# Substitutions in an antibody Fv against a ribbon-helix-helix protein

The target is a ribbon-helix-helix domain-containing protein from Alphaproteobacteria.

Target sequence: MPGPVKRSVMIAGHSTSISLEPPFWDALVAAARAEDIPLNALVAQIDADRVLDPDPPNLASAIRVWLFERACRSQ

Starting Fv, numbered sequentially along each chain: VH: QVQLVQSGAEVKKPGASVKVSCKAFGYTFTDSSIHWVRQAPGQGLEWVGWIYIEEGHTNYAQKFQGRVTMTRDTSISTAYMELSRLRSDDTAVYYCARAEGGLRWFDIWGQGTMVTVSS VL: DIQMTQSPSSVSASVGDRVTIACRASESGIYGVNWYQQRPGKAPQLLIRAASHLQSGVPSRFSGSGSGTDFTLTINSLQPEDFATYYCQQYDRNPLTFGGGTKLEIK

All complexes here are modeled, and the binding outcomes are predictions drawn from them, not measurements.

## Light-chain loops and heavy CDR-H2

The first candidate is light S28K, in CDR-L1, where the serine only grazes target R73. Predicted binding after the substitution is about the same. Lysine stays just as peripheral, which probably explains the indifference, and the starting Fv remains the parent sequence.

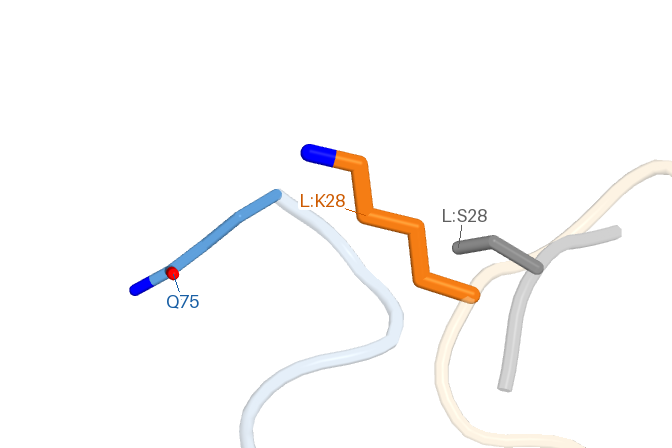
Light S28K beside target Q75, with the old side chain gray, the new one orange and the target blue. Only one of the repeated predictions is pictured each time, with dashes for its possible hydrogen bonds; only those that persist from model to model count as bonds in the text.

Light H53M replaces a CDR-L2 histidine that rests on target L52 and hydrogen-bonds to its backbone. Against the parent sequence, it is predicted to be worse and is dropped. No reliable pose emerges, but methionine cannot supply that hydrogen bond, a plausible cost.

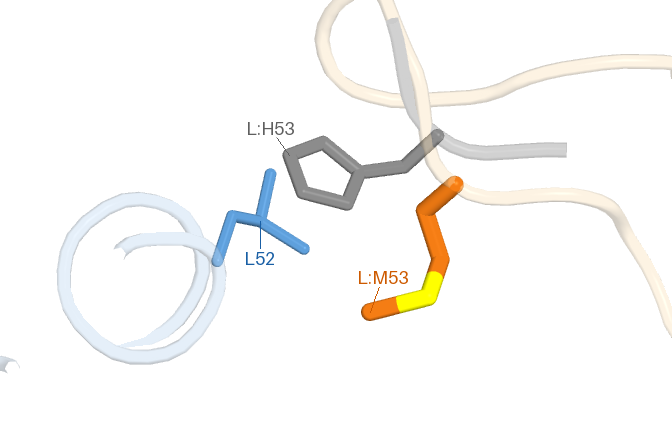
Light H53M with target L52.

Heavy E55D shortens a CDR-H2 side chain that brushes target P38 and N40. Its predicted influence on binding is roughly neutral, so it is not kept. Aspartate still brushes P38 and preserves the charge, so little seems to change.

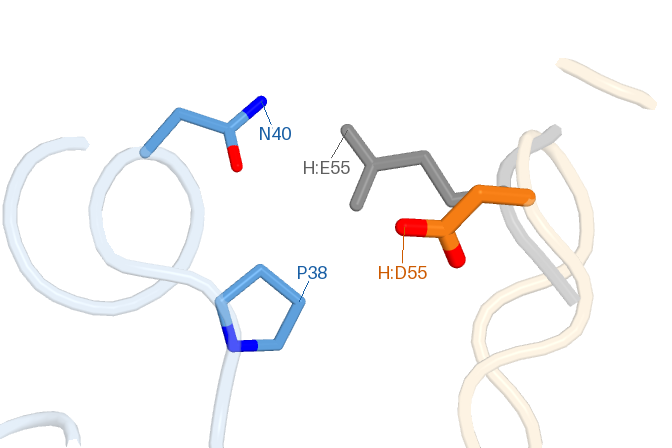
Heavy E55D with target P38 and N40.

## Along the target helix from Q45 to L52

Light A50W changes a CDR-L2 alanine lying just within reach of target D49 and L52. Predicted binding is far weaker, and alanine stays. The variant cannot be placed with confidence; there may be no room for an indole so close to the helix.

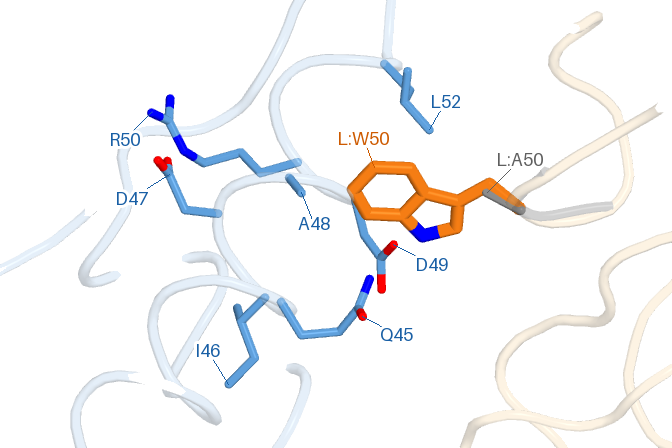
Light A50W laid onto the parent's pose, with target Q45 through R50 and L52.

Heavy R104Q alters a CDR-H3 residue whose backbone hydrogen-bonds to target Q45. Compared with the parent sequence, the prediction is far worse, and arginine stays. There is no dependable pose, and the old contact does not explain the loss, since glutamine has the same backbone.

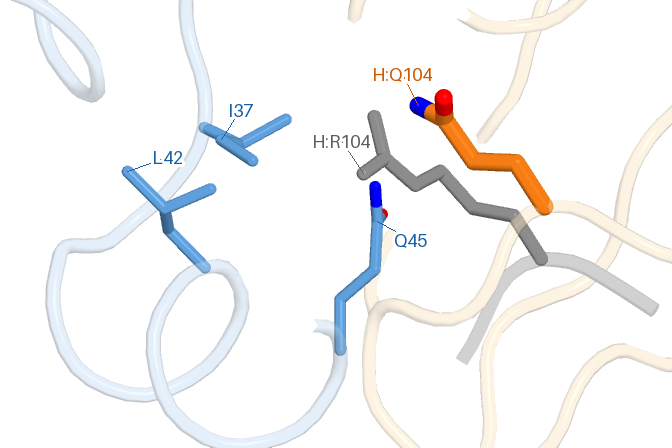
Heavy R104Q with target I37, L42 and Q45.

Light Y31F removes the hydroxyl from a CDR-L1 tyrosine lying against target E69. The substitution strongly favors predicted binding and enters the parent sequence. Phenylalanine settles among target Q45, I46, D49 and W66, while light I30 gains packing on W66 and E69 and heavy Y52 on N40. Some contacts with target E35 and D36 are lost. The likely reason for the gain is that a plain ring fits between the helices without having to bury a hydroxyl.

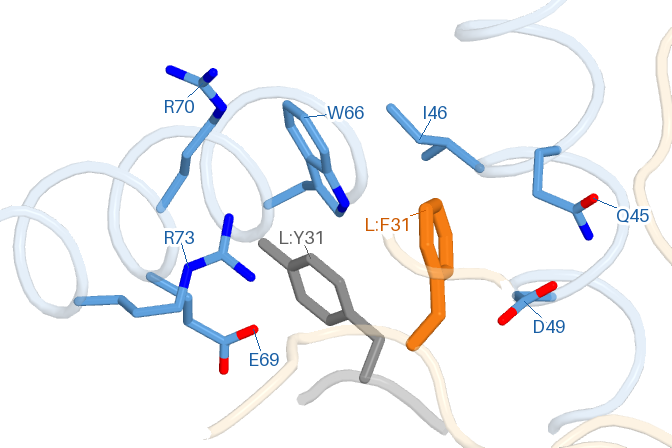
Light Y31F with target Q45, I46, D49, W66 and E69.

## Around target P38, D49 and W66

The next candidate combines heavy Y52H/W105N with light I30F. Heavy Y52 touches target P38 and hydrogen-bonds to N40, heavy W105 covers A48, and light I30 sits against W66, E69, R70 and R73. Binding after these substitutions is predicted to be weaker, and none is kept. The histidine only skims N40, the asparagine hydrogen-bonds to Q45 instead of covering A48, and the phenylalanine misses E69. Reduced packing is a likely cause, though no single change can be blamed.

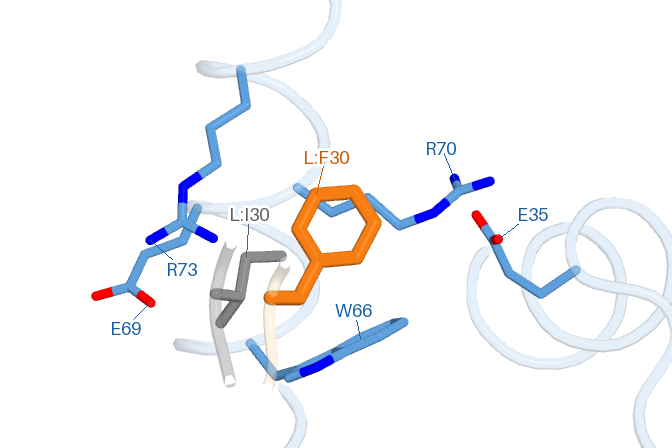
Light I30F with target W66, E69, R70 and R73.

Light A50L returns to the alanine beside target D49 and L52. Relative to the parent sequence, it is computed to be far worse and is discarded. As with tryptophan, no trustworthy pose results, suggesting that this position needs a small residue.

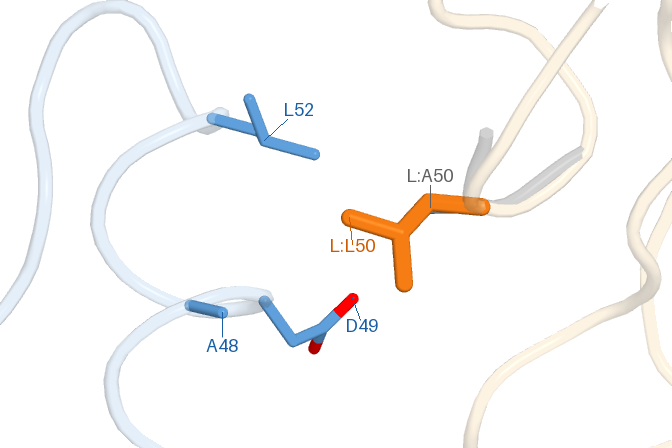
Light A50L with target A48, D49 and L52.

Heavy N59K comes with light I30H/F31R. The asparagine hydrogen-bonds to target D36, while the light pair covers the helical surface around I46 and W66. Together the substitutions strongly disfavor predicted binding and are dropped. The pose is uncertain, but burying a charge in place of light F31 could be costly, as could either other change.

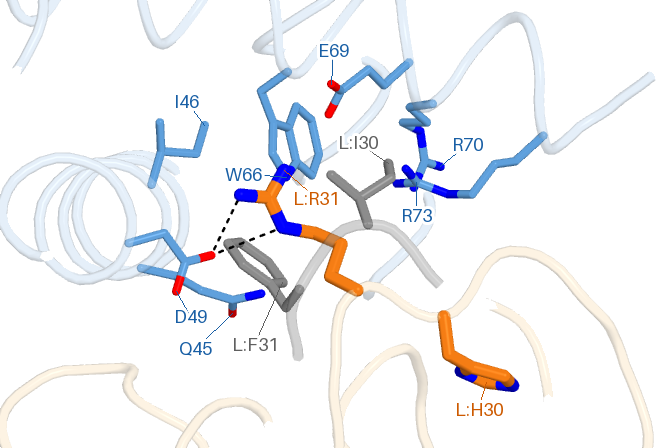
Light I30H/F31R with target I46, D49, W66, E69 and R73.

Heavy G102I is paired with light Y91R/R93T, in CDR-L3. The glycine grazes target A41, light Y91 lies on Q45 and D49 and hydrogen-bonds to the latter, and light R93 sits near the like-charged R73. Predicted binding is far weaker, so the parent sequence stands. Without a reliable pose, crowding at heavy 102 and loss of the tyrosine's contacts are only possibilities.

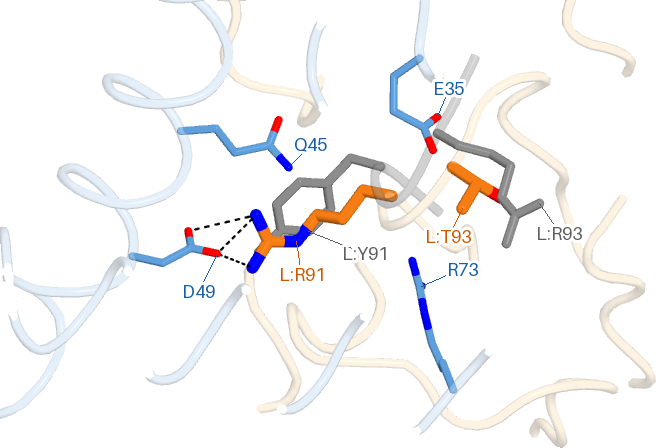
Light Y91R/R93T with target E35, Q45, D49 and R73.

Heavy D31L/Y52M comes with light G29I. Heavy D31, in CDR-H1, has no consistent target contact, heavy Y52 engages target P38 and N40, and light G29 brushes R73. Against the parent sequence, the combination is predicted to be better, and all three carry forward. Heavy L31 reaches target A12, heavy M52 rests on P38 and A41, and light F31 adds L42, while light I29 makes no lasting contact. Extra nonpolar packing probably helps, but the credit cannot be divided.

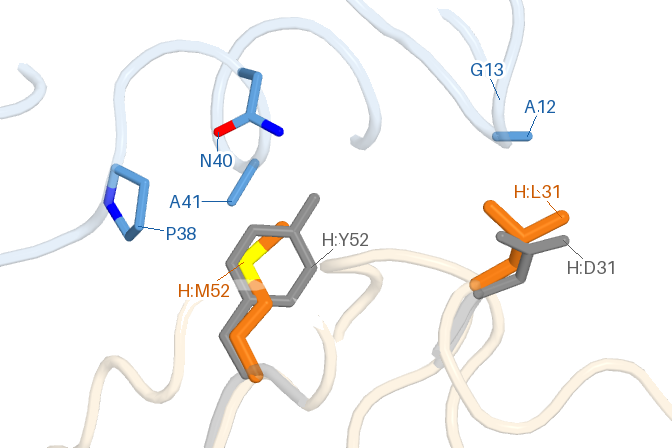
Heavy D31L/Y52M with target A12, P38, N40 and A41.

Heavy E55D/H57F is combined with light F31Y. Heavy E55 skims target N40, heavy H57 touches P38 and hydrogen-bonds to the D36 backbone, and light F31 sits among L42, Q45, I46, D49 and W66. The set disfavors modeled binding and is not kept. The aspartate loses touch, and heavy F57 lies on I37 and P38 without the hydrogen bond. Light Y31 stays between the helices and hydrogen-bonds to W66 but loses L42. That fits a preference for phenylalanine, although the heavy changes may contribute.

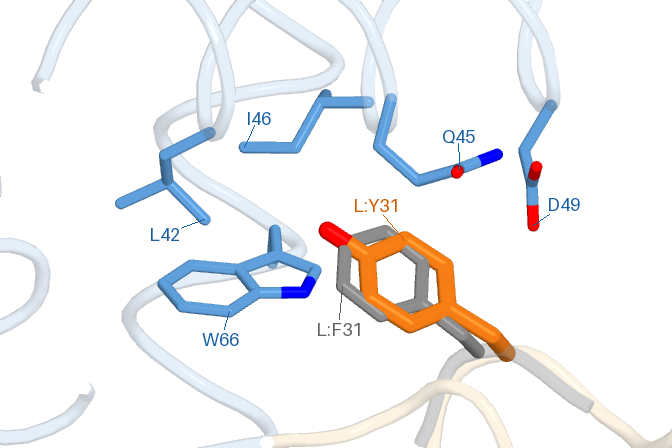
Light F31Y with target L42, Q45, I46, D49 and W66.

## Charged residues of the light chain

Light D92R reverses the charge of a CDR-L3 residue salt-bridged to target R73. Binding is predicted to be weaker, and aspartate stays. Arginine bridges to target E35 instead but approaches the positive R70. Despite some new packing elsewhere, heavy H57 loses its bond to the D36 backbone and light I30 loses E69. An acid seems better suited to this arginine-bearing helix.

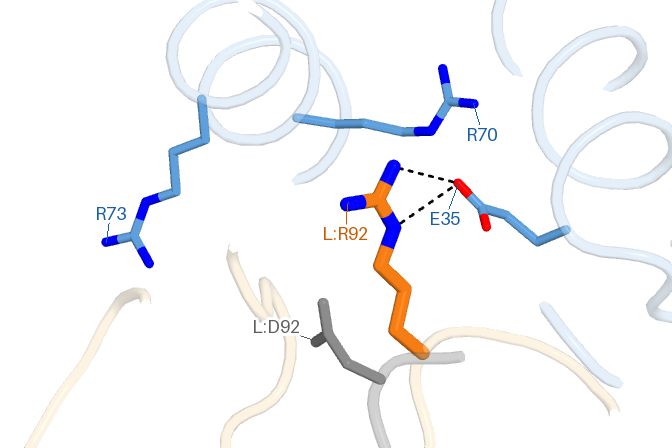
Light D92R with target E35, R70 and R73.

Light R49Q changes a framework arginine in marginal contact with target L52. It is computed to be about equivalent to the parent sequence and is not adopted. Glutamine packs against L52 while heavy L31 slips off target A12, so small effects may cancel.

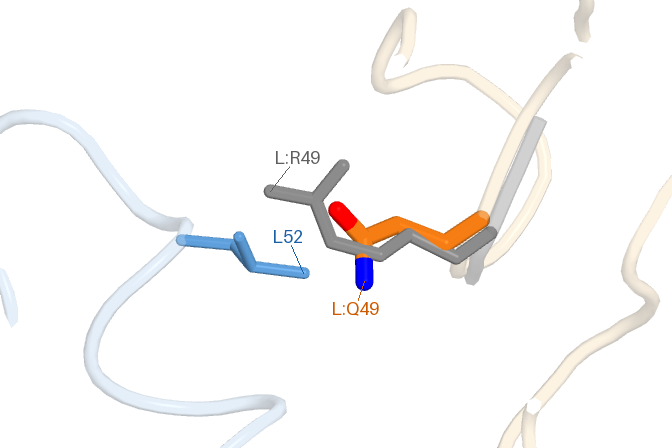
Light R49Q with target L52.

## CDR-H3 and the target surface near A12

Heavy G101F adds a ring where glycine has no consistent target contact. The substitution favors predicted binding and joins the parent sequence. Phenylalanine spans target I11 in the strand, A12 in the adjoining loop, and helical N40 and A44, probably burying surface that glycine leaves open.

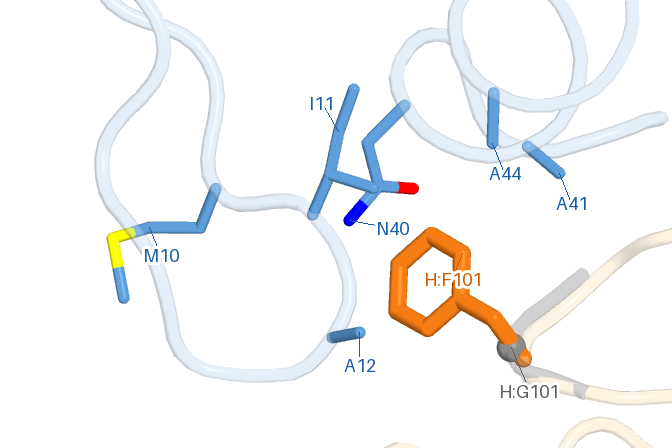
Heavy G101F with target I11, A12, N40 and A44.

Heavy L31I/G102D comes with light Y91L. Heavy L31 touches target A12, heavy G102 grazes A41, and light Y91 engages Q45 and D49. Predicted binding is far weaker, and none is retained. The isoleucine leaves A12, the aspartate only skims N40 and A41, and light L91 keeps Q45 but loses D49. Heavy F101 also loses I11, N40 and A44, perhaps because replacing the neighboring glycine reshapes the loop. Any of these losses could matter.

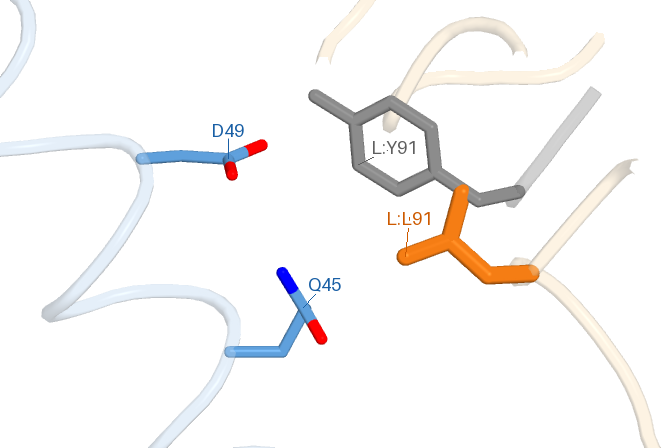
Light Y91L with target Q45 and D49.

Heavy E100Y/F101N is paired with light I30L. Heavy E100 has no stable target partner, heavy F101 covers the patch around I11 and A44, and light I30 lies along the W66 helix. Against the parent sequence, the prediction is far worse, so the set is dropped. Heavy Y100 and N101 reach only A12. Light L30 keeps the isoleucine's partners and heavy W105 gains L52, but light F31 loses D49. Removing the ring at heavy 101 probably accounts for part of the decline.

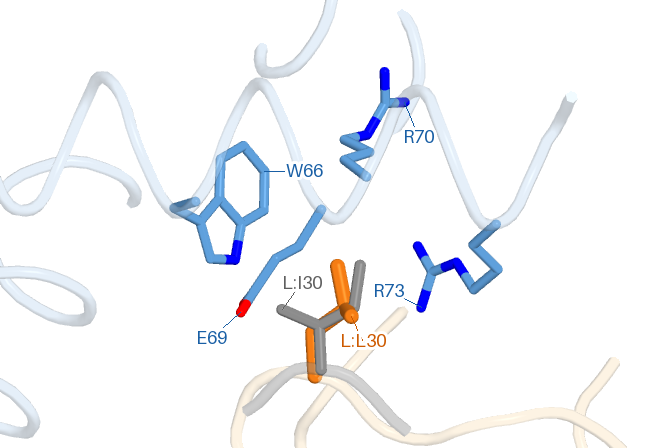
Light I30L with target W66, E69, R70 and R73.

Heavy L31D/F101N/W105Y replaces residues resting on target A12, the I11 patch and A48, respectively. The combination disfavors predicted binding and is not kept. Heavy D31 loses contact, N101 retains only A12, and Y105 hydrogen-bonds to Q45 and D49. Heavy W50, light F31 and light H53 also give up contacts. The new hydrogen bonds apparently do not repay the lost packing.

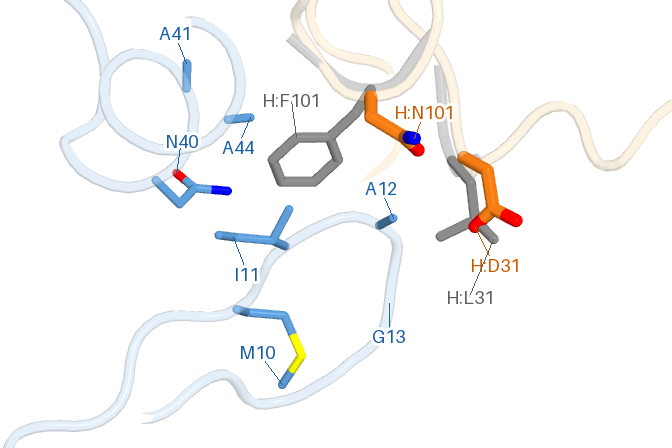
Heavy L31D/F101N with target I11, A12, N40 and A44.

## The interface as a whole

The best design carries heavy D31L/Y52M/G101F and light G29I/Y31F. It is predicted to bind far better than the starting Fv, with a confidently modeled interface.

Final sequence: VH: QVQLVQSGAEVKKPGASVKVSCKAFGYTFTLSSIHWVRQAPGQGLEWVGWIMIEEGHTNYAQKFQGRVTMTRDTSISTAYMELSRLRSDDTAVYYCARAEFGLRWFDIWGQGTMVTVSS VL: DIQMTQSPSSVSASVGDRVTIACRASESIIFGVNWYQQRPGKAPQLLIRAASHLQSGVPSRFSGSGSGTDFTLTINSLQPEDFATYYCQQYDRNPLTFGGGTKLEIK

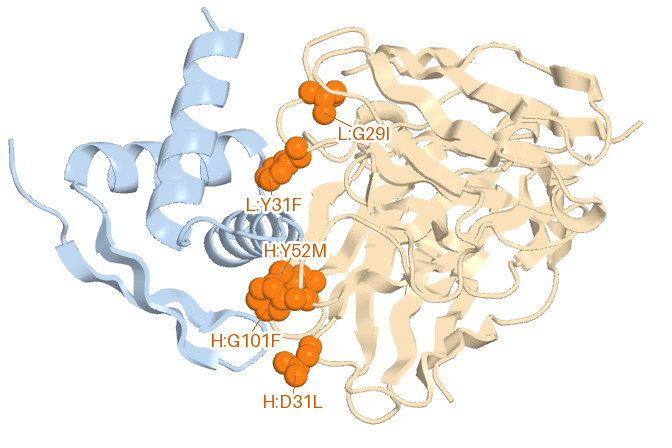
The whole final complex, with the target pale blue, the binder pale orange and side chains that differ from the start as orange spheres.

The predictions most clearly favor phenylalanine at light 31, between target L42, I46 and W66, and at heavy 101, against target I11, A12, N40 and A44. Each is supported by a single substitution, whereas heavy L31, heavy M52 and light I29 are supported only as a group. Light I30 and heavy W50, L103 and W105 supply further nonpolar packing in the model, though none is tested alone.

Around that packing, the predictions favor an acid at light 92 facing target R73, histidine at light 53 for the L52 backbone, and arginine at heavy 104, for reasons the contacts leave unclear. Light Y91 and heavy G102, H57 and N59 also look worth keeping, on evidence from combined changes. Light 28, light 49 and heavy 55 tolerate the substitutions tried. What the predictions argue against is bulk at light 50, a positive charge at light 92, and polar replacements for the rings at light 31 and heavy 101.